The binder, an antibody Fv, covers two helices of its target, a thiamine-binding protein domain-containing protein, along with the loop and strand that follow the first of them. This surface mixes charged side chains with small residues such as alanine, serine and glycine.

Target sequence: MANALLSIQILPTTPGGESVIPYVDRAIEIIKASGVPYRVAPLETTMEGELSNLLAIVQEMNDAMTAKGCPSVISQIKVYYNPSSGASMGRLLEKYPDGQ

Starting design: VH: EVQLVQSGAEVKKPGSSVKVSCKASGGTSSGFIISWVRQAPGQGLEWMGGIFQRSGTANYAQKFQGRVTITADESTSTAYMELSSLRSEDTAVYYCARLDLVDPDYDAWSWGQGTLVTVSS VL: NFMLTQPHSVSESPGKTVTISCTRSSGSIGKQFVYWYQQRPGSAPTTVIYRDTERPSGVPDRFSGSIDSSSNSASLTISGLKTEDEADYYCQSADEKVHAWVFGGGTKLTVL

The predicted pose of the binder on its target:
Amino acid sequence: MANALLSIQILPTTPGGESVIPYVDRAIEIIKASGVPYRVAPLETTMEGELSNLLAIVQEMNDAMTAKGCPSVISQIKVYYNPSSGASMGRLLEKYPDGQ
Amino acid sequence: EVQLVQSGAEVKKPGSSVKVSCKASGGTSSGFIISWVRQAPGQGLEWMGGIFQRSGTANYAQKFQGRVTITADESTSTAYMELSSLRSEDTAVYYCARLDLVDPDYDAWSWGQGTLVTVSS
Amino acid sequence: NFMLTQPHSVSESPGKTVTISCTRSSGSIGKQFVYWYQQRPGSAPTTVIYRDTERPSGVPDRFSGSIDSSSNSASLTISGLKTEDEADYYCQSADEKVHAWVFGGGTKLTVL
């Protein structure tokens, strides 16, 4: 069972000052490839899982930015951690269905 | 390109355990996922479980929970799958597959050659 | 807890085009990547499509993958069929709720 929610906004410094959009898209591909529950929002992406696993995914996202040539990355992260009762985006959002 | 070489075929008796190894050459040193998949004779692919190397977090299919243990040894670039309390229904080819998350050249699952495990009395 | 449904078999003549469907029973097909694997008899699977639409190095461009949100399905399309394409094909995605892989049942492609 998941014990954490982790939100991340990844803010790479791009080579040559180019748009961040392709870099953010790659970071989201990392989340998607990891197979964890996630939700993309306008300012951040939230993941659900074991906290150690989610932090490892954050490391992969940062490594992907430097692999694409970014000299530095700021990652803004919030963590909800509840090892006794668990964490679920579905329970938190069930009365506010996705407006997609 | 990542190459995965698995340990050789095994013949096991019911009630025993088997440990299959999967050694990688190439690929990233960290940040990869290993999955274990089996295929009984004439059947489709069945996922058993996997491990995310960086976190050491393993996840198992419910069907195998309690009988399977998946581990990875970074120092030898080898992953292991151990299945205990073997039954005749466990006769299958066991495959490992690897995905490297960061490197686009390894962003497709690479498969080992398979290990036949035969469980017979 | 979803299923991926594939046709049990498809057949087509050399030089023609075949499409193998992979329909997700619940939740959006686009939520997690779809992978496609080719397995020839007696051999290990090999990846022919990753991340929905991408081809690994060495996979001919006659193999293509697509996602159709309206039917909640993924498709593998093989154009210019060759007899060497005769194999079993599996789609695969992840069920994030149980942290597990989900395979389709597999499709036997026969090239007549």

All structures and binding effects here are computed estimates that experiments would have to confirm. Binder residues are marked VH or VL, and unmarked residues belong to the target. Numbering runs sequentially along each chain.

## Round 1: VL E96D

VL E96, in CDR-L3, lies against target V36 and P37. What does shortening it with VL E96D do?

The mutation is predicted to boost binding and joins the running best. The aspartate only grazes P37. Elsewhere, VH I33 meets S34, and VH F52 trades A56 and E60 for S34 and N53. Drawing an acid back from nonpolar residues may let the Fv settle more favorably.

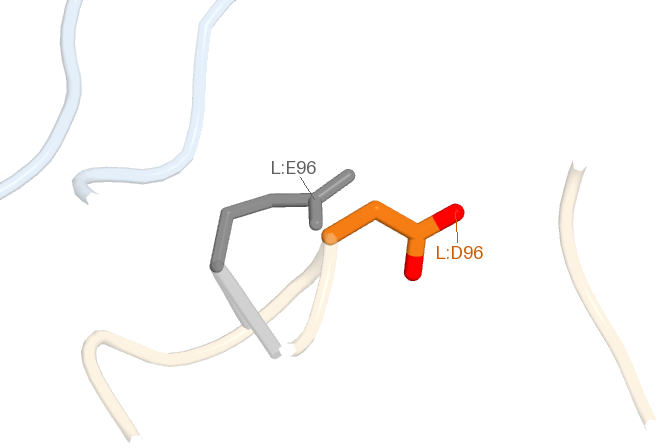
VL E96D, with the old binder laid onto the new pose, shows the old side chain in gray and the new in orange, while target residues, blue in close-ups, are too distant to draw. Dashes in these pictures mark polar contacts in a single prediction; the text goes by what most predictions agree on, which may be fewer bonds.

## Round 2: VH D107Q

In the running best, VH D107 of CDR-H3 just brushes target R26. Does removing its charge with VH D107Q matter?

Predicted binding is about the same, so the running best stands. Glutamine also only brushes R26, suggesting that this marginal contact needs no charge.

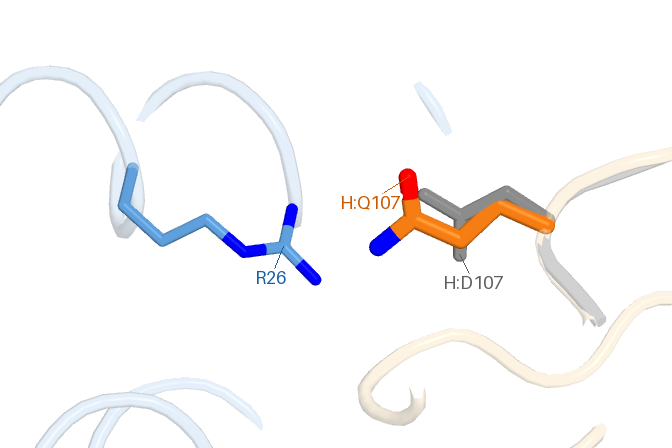
VH D107Q is shown with target R26.

## Round 3: VH F52G + VL R51F

VH F52, in CDR-H2, rests on target S34, N53 and I57. VL R51, in CDR-L2, forms a salt bridge with E29 but sits near the positive R26. How does VH F52G + VL R51F fare?

It is predicted to bind far worse and is dropped. No reliable pose emerges. Losing the ring's packing, the salt bridge or both probably outweighs any relief from charge repulsion.

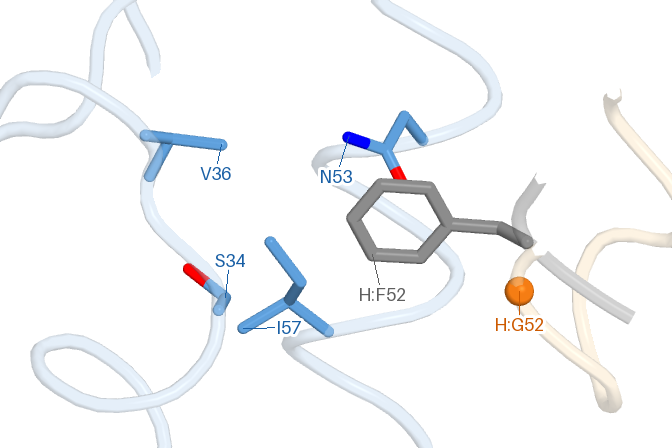
VH F52G is shown with target S34, V36, N53 and I57.

## Round 4: VH L101E + VL F33Y

VH L101, in CDR-H3, covers target A33 and S34 while its backbone hydrogen-bonds to R26. VL F33, in CDR-L1, lies on E29, K32 and A33. What follows from VH L101E + VL F33Y?

The pair is expected to reduce affinity sharply and is not kept. The binder cannot be placed with confidence. A carboxylate probably suits the nonpolar A33 poorly, though the tyrosine hydroxyl could also contribute.

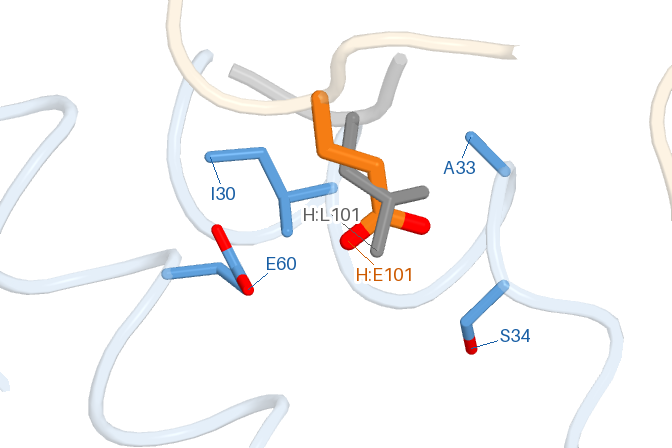
VH L101E is shown with target I30, A33, S34 and E60.

## Round 5: VH L101G + VL F33L

The same two binder residues both touch target A33. What if they shrink, as in VH L101G + VL F33L?

The modelled interface deteriorates badly, leaving no trustworthy pose, and the running best stays. Glycine removes a side chain and can loosen a loop, while leucine offers less surface than phenylalanine. Either might undo the packing on this helix.

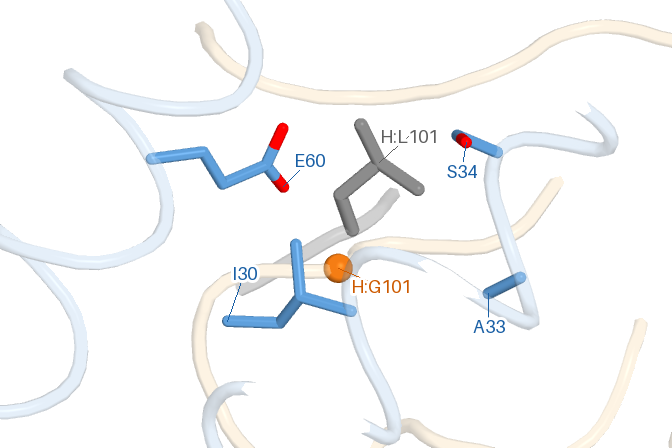
VH L101G appears with target I30, A33, S34 and E60.

## Round 6: VH R54Q + VL W101N

VH R54, in CDR-H2, runs along target A56 and Q59 and forms salt bridges with E60 and D63. VL W101, in CDR-L3, has no consistent target contact. What does VH R54Q + VL W101N do?

It is predicted to diminish binding and is set aside. The glutamine retains only A56, and the asparagine finds no stable partner. VL Q32 gains G35 and VL D52 pairs with K32, but VH L99 leaves A33. The lost salt bridges are the likeliest cause, although neither mutation is tested alone.

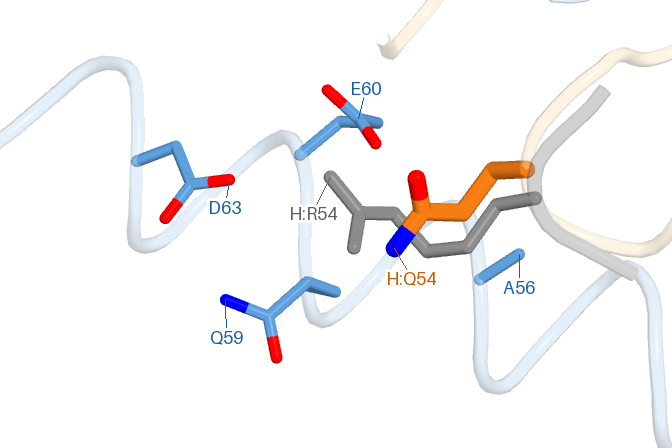
VH R54Q is shown with target A56, Q59, E60 and D63.

## Round 7: VL Q32F + VL W101R

VL Q32, in CDR-L1, skims target K32 and the stretch from G35 to Y38, while VL W101 still lacks a lasting contact. How does VL Q32F + VL W101R compare?

This pair is expected to enhance affinity, and both mutations enter the running best. The phenylalanine packs against K32, G35, V36 and Y38, and the arginine hydrogen-bonds to the backbone of A33 and S34, though VH L99 loses A33. A flat ring plausibly suits the exposed loop, and arginine can satisfy free carbonyls at a helix end. Their shares of the gain are unknown.

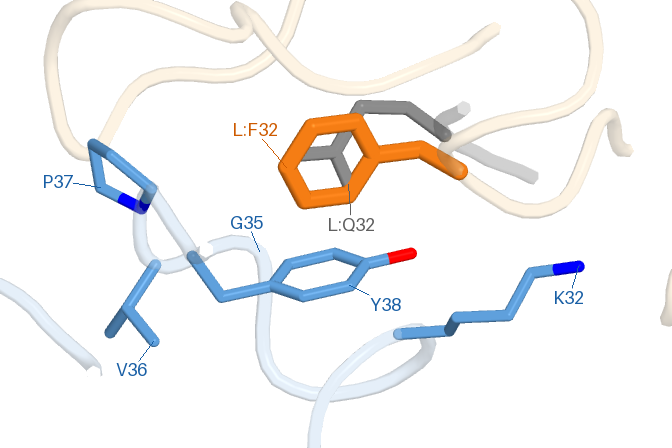
VL Q32F is shown with target K32, G35, V36, P37 and Y38.

## Round 8: VL K31Y + VL F32W

VL K31, in CDR-L1, lies against target Y38 and hydrogen-bonds to it through both backbone and side chain. VL F32 covers K32, G35, V36 and Y38. What comes of VL K31Y + VL F32W?

The variant is predicted to bind worse and is discarded. The tyrosine stays on Y38 but bonds its side chain to the V40 backbone, and VH D107 gains a salt bridge with R26. The tryptophan sits on P37 and Y38, giving up K32, G35 and V36. That shift may explain the loss, but the tyrosine could share responsibility.

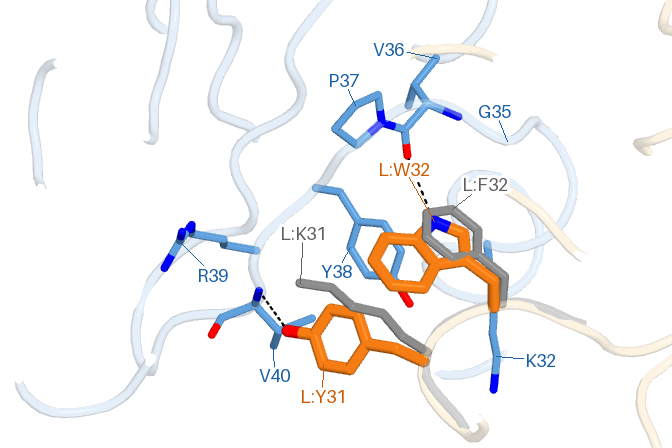
VL K31Y + VL F32W is shown with target K32 and G35 through V40.

## Round 9: VL F33W

VL F33 rests on target E29, K32 and A33. What does the larger ring of VL F33W bring?

Expected affinity hardly moves, and phenylalanine stays. Tryptophan keeps the same packing and adds a hydrogen bond to the E29 backbone, which may only repay the cost of displacing water.

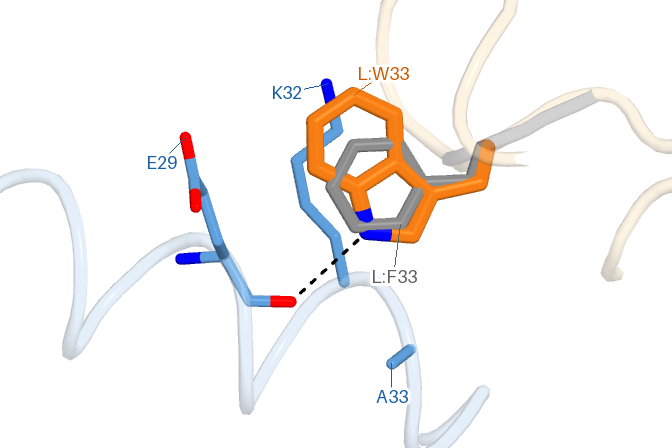
VL F33W is shown with target E29, K32 and A33.

## Round 10: VL K31T + VL Y35F

VL K31 engages target Y38, while VL Y35, also in CDR-L1, only just reaches A33. What is the effect of VL K31T + VL Y35F?

The modelled interface holds about level, and neither mutation is kept. Threonine preserves the packing and its own backbone bond to Y38, so the bond from the lysine side chain seems dispensable. VL F35 makes no lasting contact, and target K32 loses VL F32 but gains a salt bridge with VL D52.

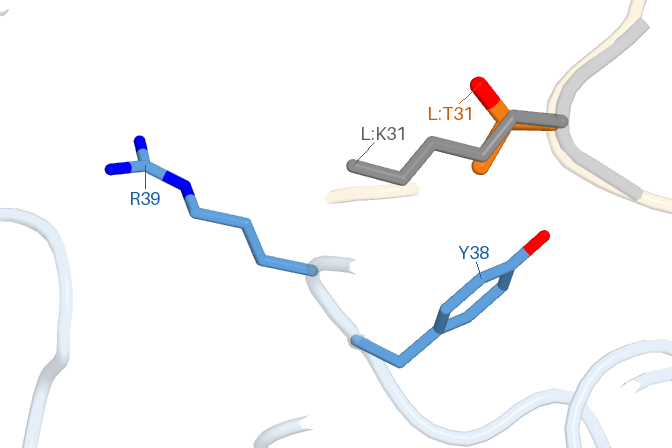
VL K31T is shown with target Y38 and R39.

## Round 11: VH L101R

VH L101 now touches target A33, with its backbone still bonded to R26. What happens with VH L101R alone?

It is predicted to diminish binding greatly, so leucine stays. The arginine reaches S34 and forms a salt bridge with E60, and VL D52 pairs with K32. However, VH R54 loses its own bridge to E60, VH I33 leaves S34, and the backbone bonds from VH 101 and VH V102 to R26 disappear. The new charge seems to compete for an occupied partner while displacing CDR-H3.

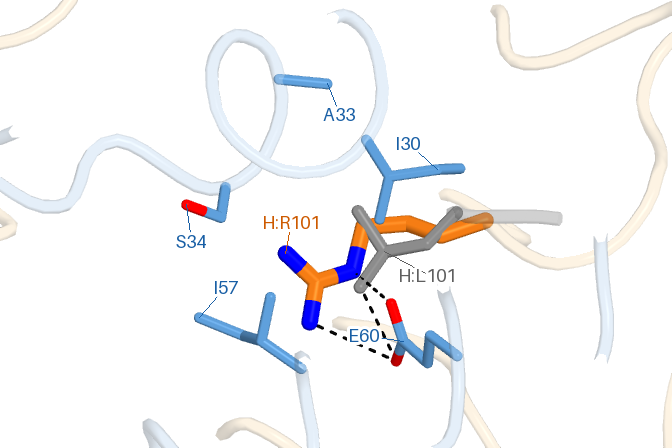
VH L101R is shown with target I30, A33, S34, I57 and E60.

## Round 12: VH F52Y + VL R101D

VH F52 contacts target S34, N53 and I57, and VL R101 bonds to the backbone of A33 and S34. How does VH F52Y + VL R101D fare?

The design is predicted to bind far worse, has no dependable pose and is dropped. Aspartate cannot donate hydrogen bonds to carbonyls, and the added hydroxyl may crowd the space between the helices. Either could be responsible.

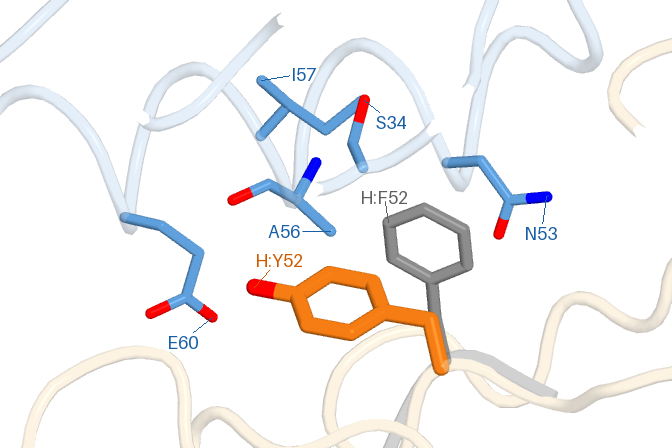
VH F52Y, laid onto the earlier design's pose, is shown with target S34, N53, A56, I57 and E60.

## Round 13: VH T57L

VH T57, in CDR-H2, touches target E50 and N53 and hydrogen-bonds to S52. What does the nonpolar swap VH T57L do?

It leaves predicted binding essentially unchanged, and threonine remains. Leucine keeps E50 and N53 without the S52 bond, while VH F52 slips off I57. That bond appears nonessential, or leucine's larger surface compensates.

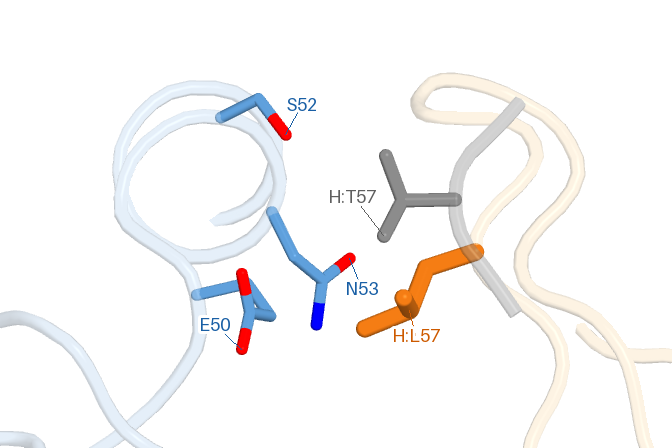
VH T57L is shown with target E50, S52 and N53.

## Round 14: VH I33Y + VL R51Y

VH I33, in CDR-H1, sits against target S34, and VL R51 pairs with E29 near R26. What results from VH I33Y + VL R51Y?

The two tyrosines are expected to reduce affinity severely and are not carried forward. With the pose uncertain, contacts cannot settle why. Crowding at S34 and loss of the E29 salt bridge are both plausible.

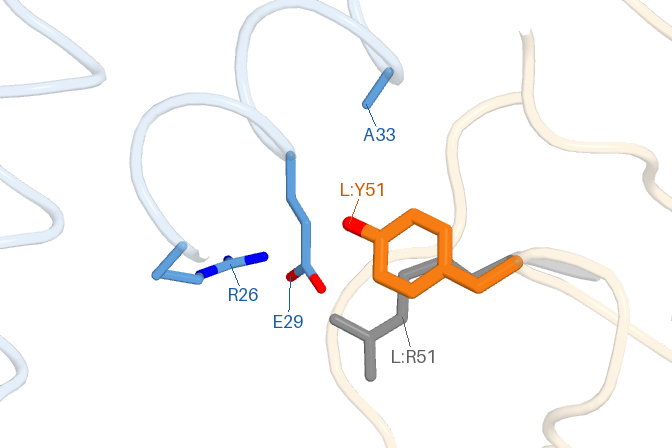
VL R51Y, laid onto the earlier design's pose, is shown with target R26, E29 and A33.

## Round 15: VL A94S

VL A94, in CDR-L3, nestles against target G35. Does adding a hydroxyl with VL A94S make a difference?

The variant is predicted to bind about equally well, so alanine stays. Serine touches G35 only lightly, which suggests that this packing contributes little.

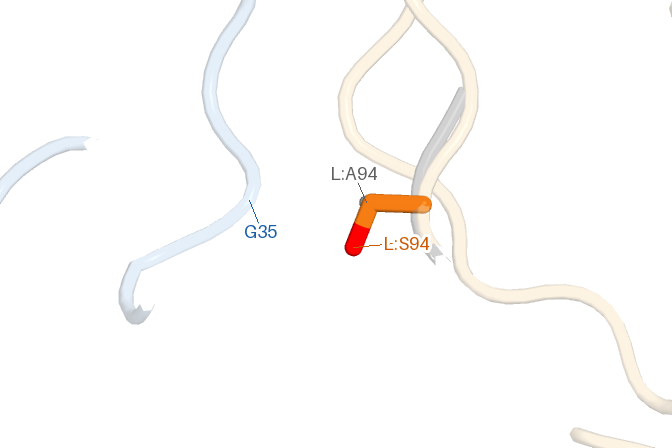
VL A94S is shown with target G35.

## Round 16: VH R54K + VL R101K

VH R54 lies along target A56 and Q59 and bridges to E60 and D63, while VL R101 bonds to the A33 and S34 backbone. What does VH R54K + VL R101K do?

The modelled interface deteriorates, and both arginines stay. VH K54 holds A56 and E60 but loses Q59 and D63, and VL K101 merely grazes A33 through G35. VH V102 also leaves D63, and target K32 exchanges VL F32 for VL D52. At one or both sites, arginine's broad, forked tip probably matters beyond its charge.

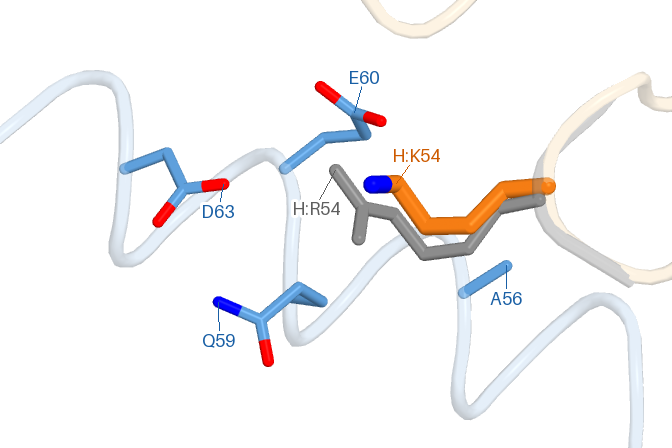
VH R54K is shown with target A56, Q59, E60 and D63.

## Round 17: VH S55V

VH S55, in CDR-H2, touches target S52 and hydrogen-bonds to N53. How does VH S55V compare?

Valine is predicted to diminish binding and is not kept. It loses the hydrogen bond and only skims S52, N53 and A56, while VH R54 comes away from A56 and Q59. The missing hydroxyl and added branching probably unsettle the loop.

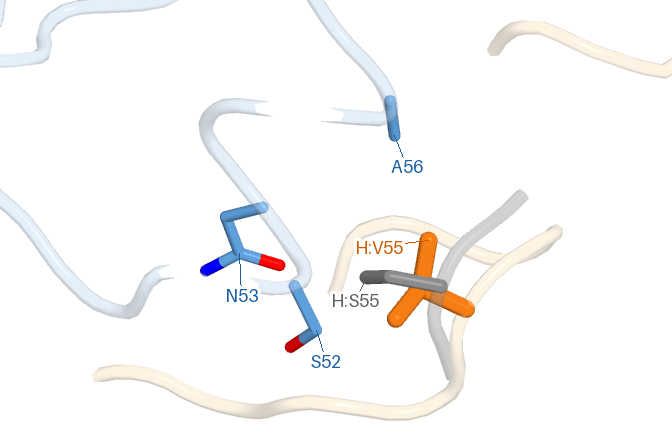
VH S55V is shown with target S52, N53 and A56.

## The resulting design

The overall best carries VL Q32F + VL E96D + VL W101R. It is predicted to bind far better than the starting design, with a confidently modelled interface.

Final design: VH: EVQLVQSGAEVKKPGSSVKVSCKASGGTSSGFIISWVRQAPGQGLEWMGGIFQRSGTANYAQKFQGRVTITADESTSTAYMELSSLRSEDTAVYYCARLDLVDPDYDAWSWGQGTLVTVSS VL: NFMLTQPHSVSESPGKTVTISCTRSSGSIGKFFVYWYQQRPGSAPTTVIYRDTERPSGVPDRFSGSIDSSSNSASLTISGLKTEDEADYYCQSADDKVHARVFGGGTKLTVL

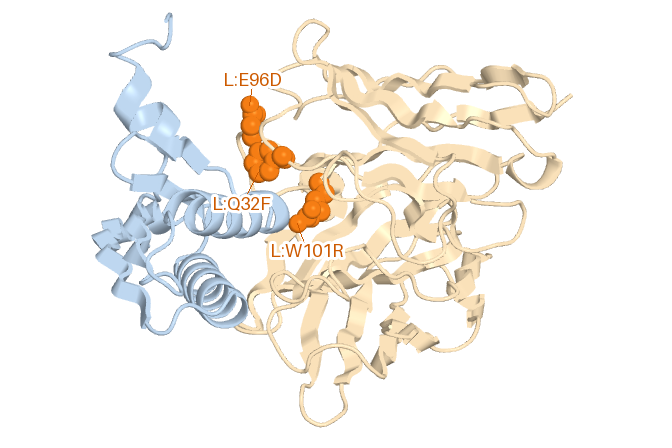
The whole final complex shows the target in pale blue, the binder in pale orange and the side chains that differ from the start as orange spheres.

## What this target wants

On the first helix and its following loop, the predictions favor nonpolar packing combined with hydrogen bonds involving the backbone. That means leucine at VH 101 over target A33, phenylalanine or tryptophan at VL 33, and the pairing of VL F32 on the loop with VL R101 at the helix end. Aspartate is preferred to glutamate at VL 96. The backbones of VH L101 and VH V102 hold R26, and that of VL 31 holds Y38.

Along the second helix, they favor phenylalanine at VH 52, arginine at VH 54 to reach both E60 and D63, and a small hydroxyl at VH 55 for N53. Support for VH F52 and VH R54, like that for the salt bridge from VL R51 to E29, comes from paired mutations only. VH 57, VH 107, VL 35 and VL 94 tolerate the substitutions tried, and VL 31 accepts threonine.

The predictions argue most directly against arginine at VH 101 and valine at VH 55. Paired mutations also caution against glutamate or glycine at VH 101, tyrosine at VH 33, tryptophan at VL 32, and replacing the interface arginines. A new salt bridge or hydrogen bond is no guarantee of better predicted binding, especially when it displaces existing contacts.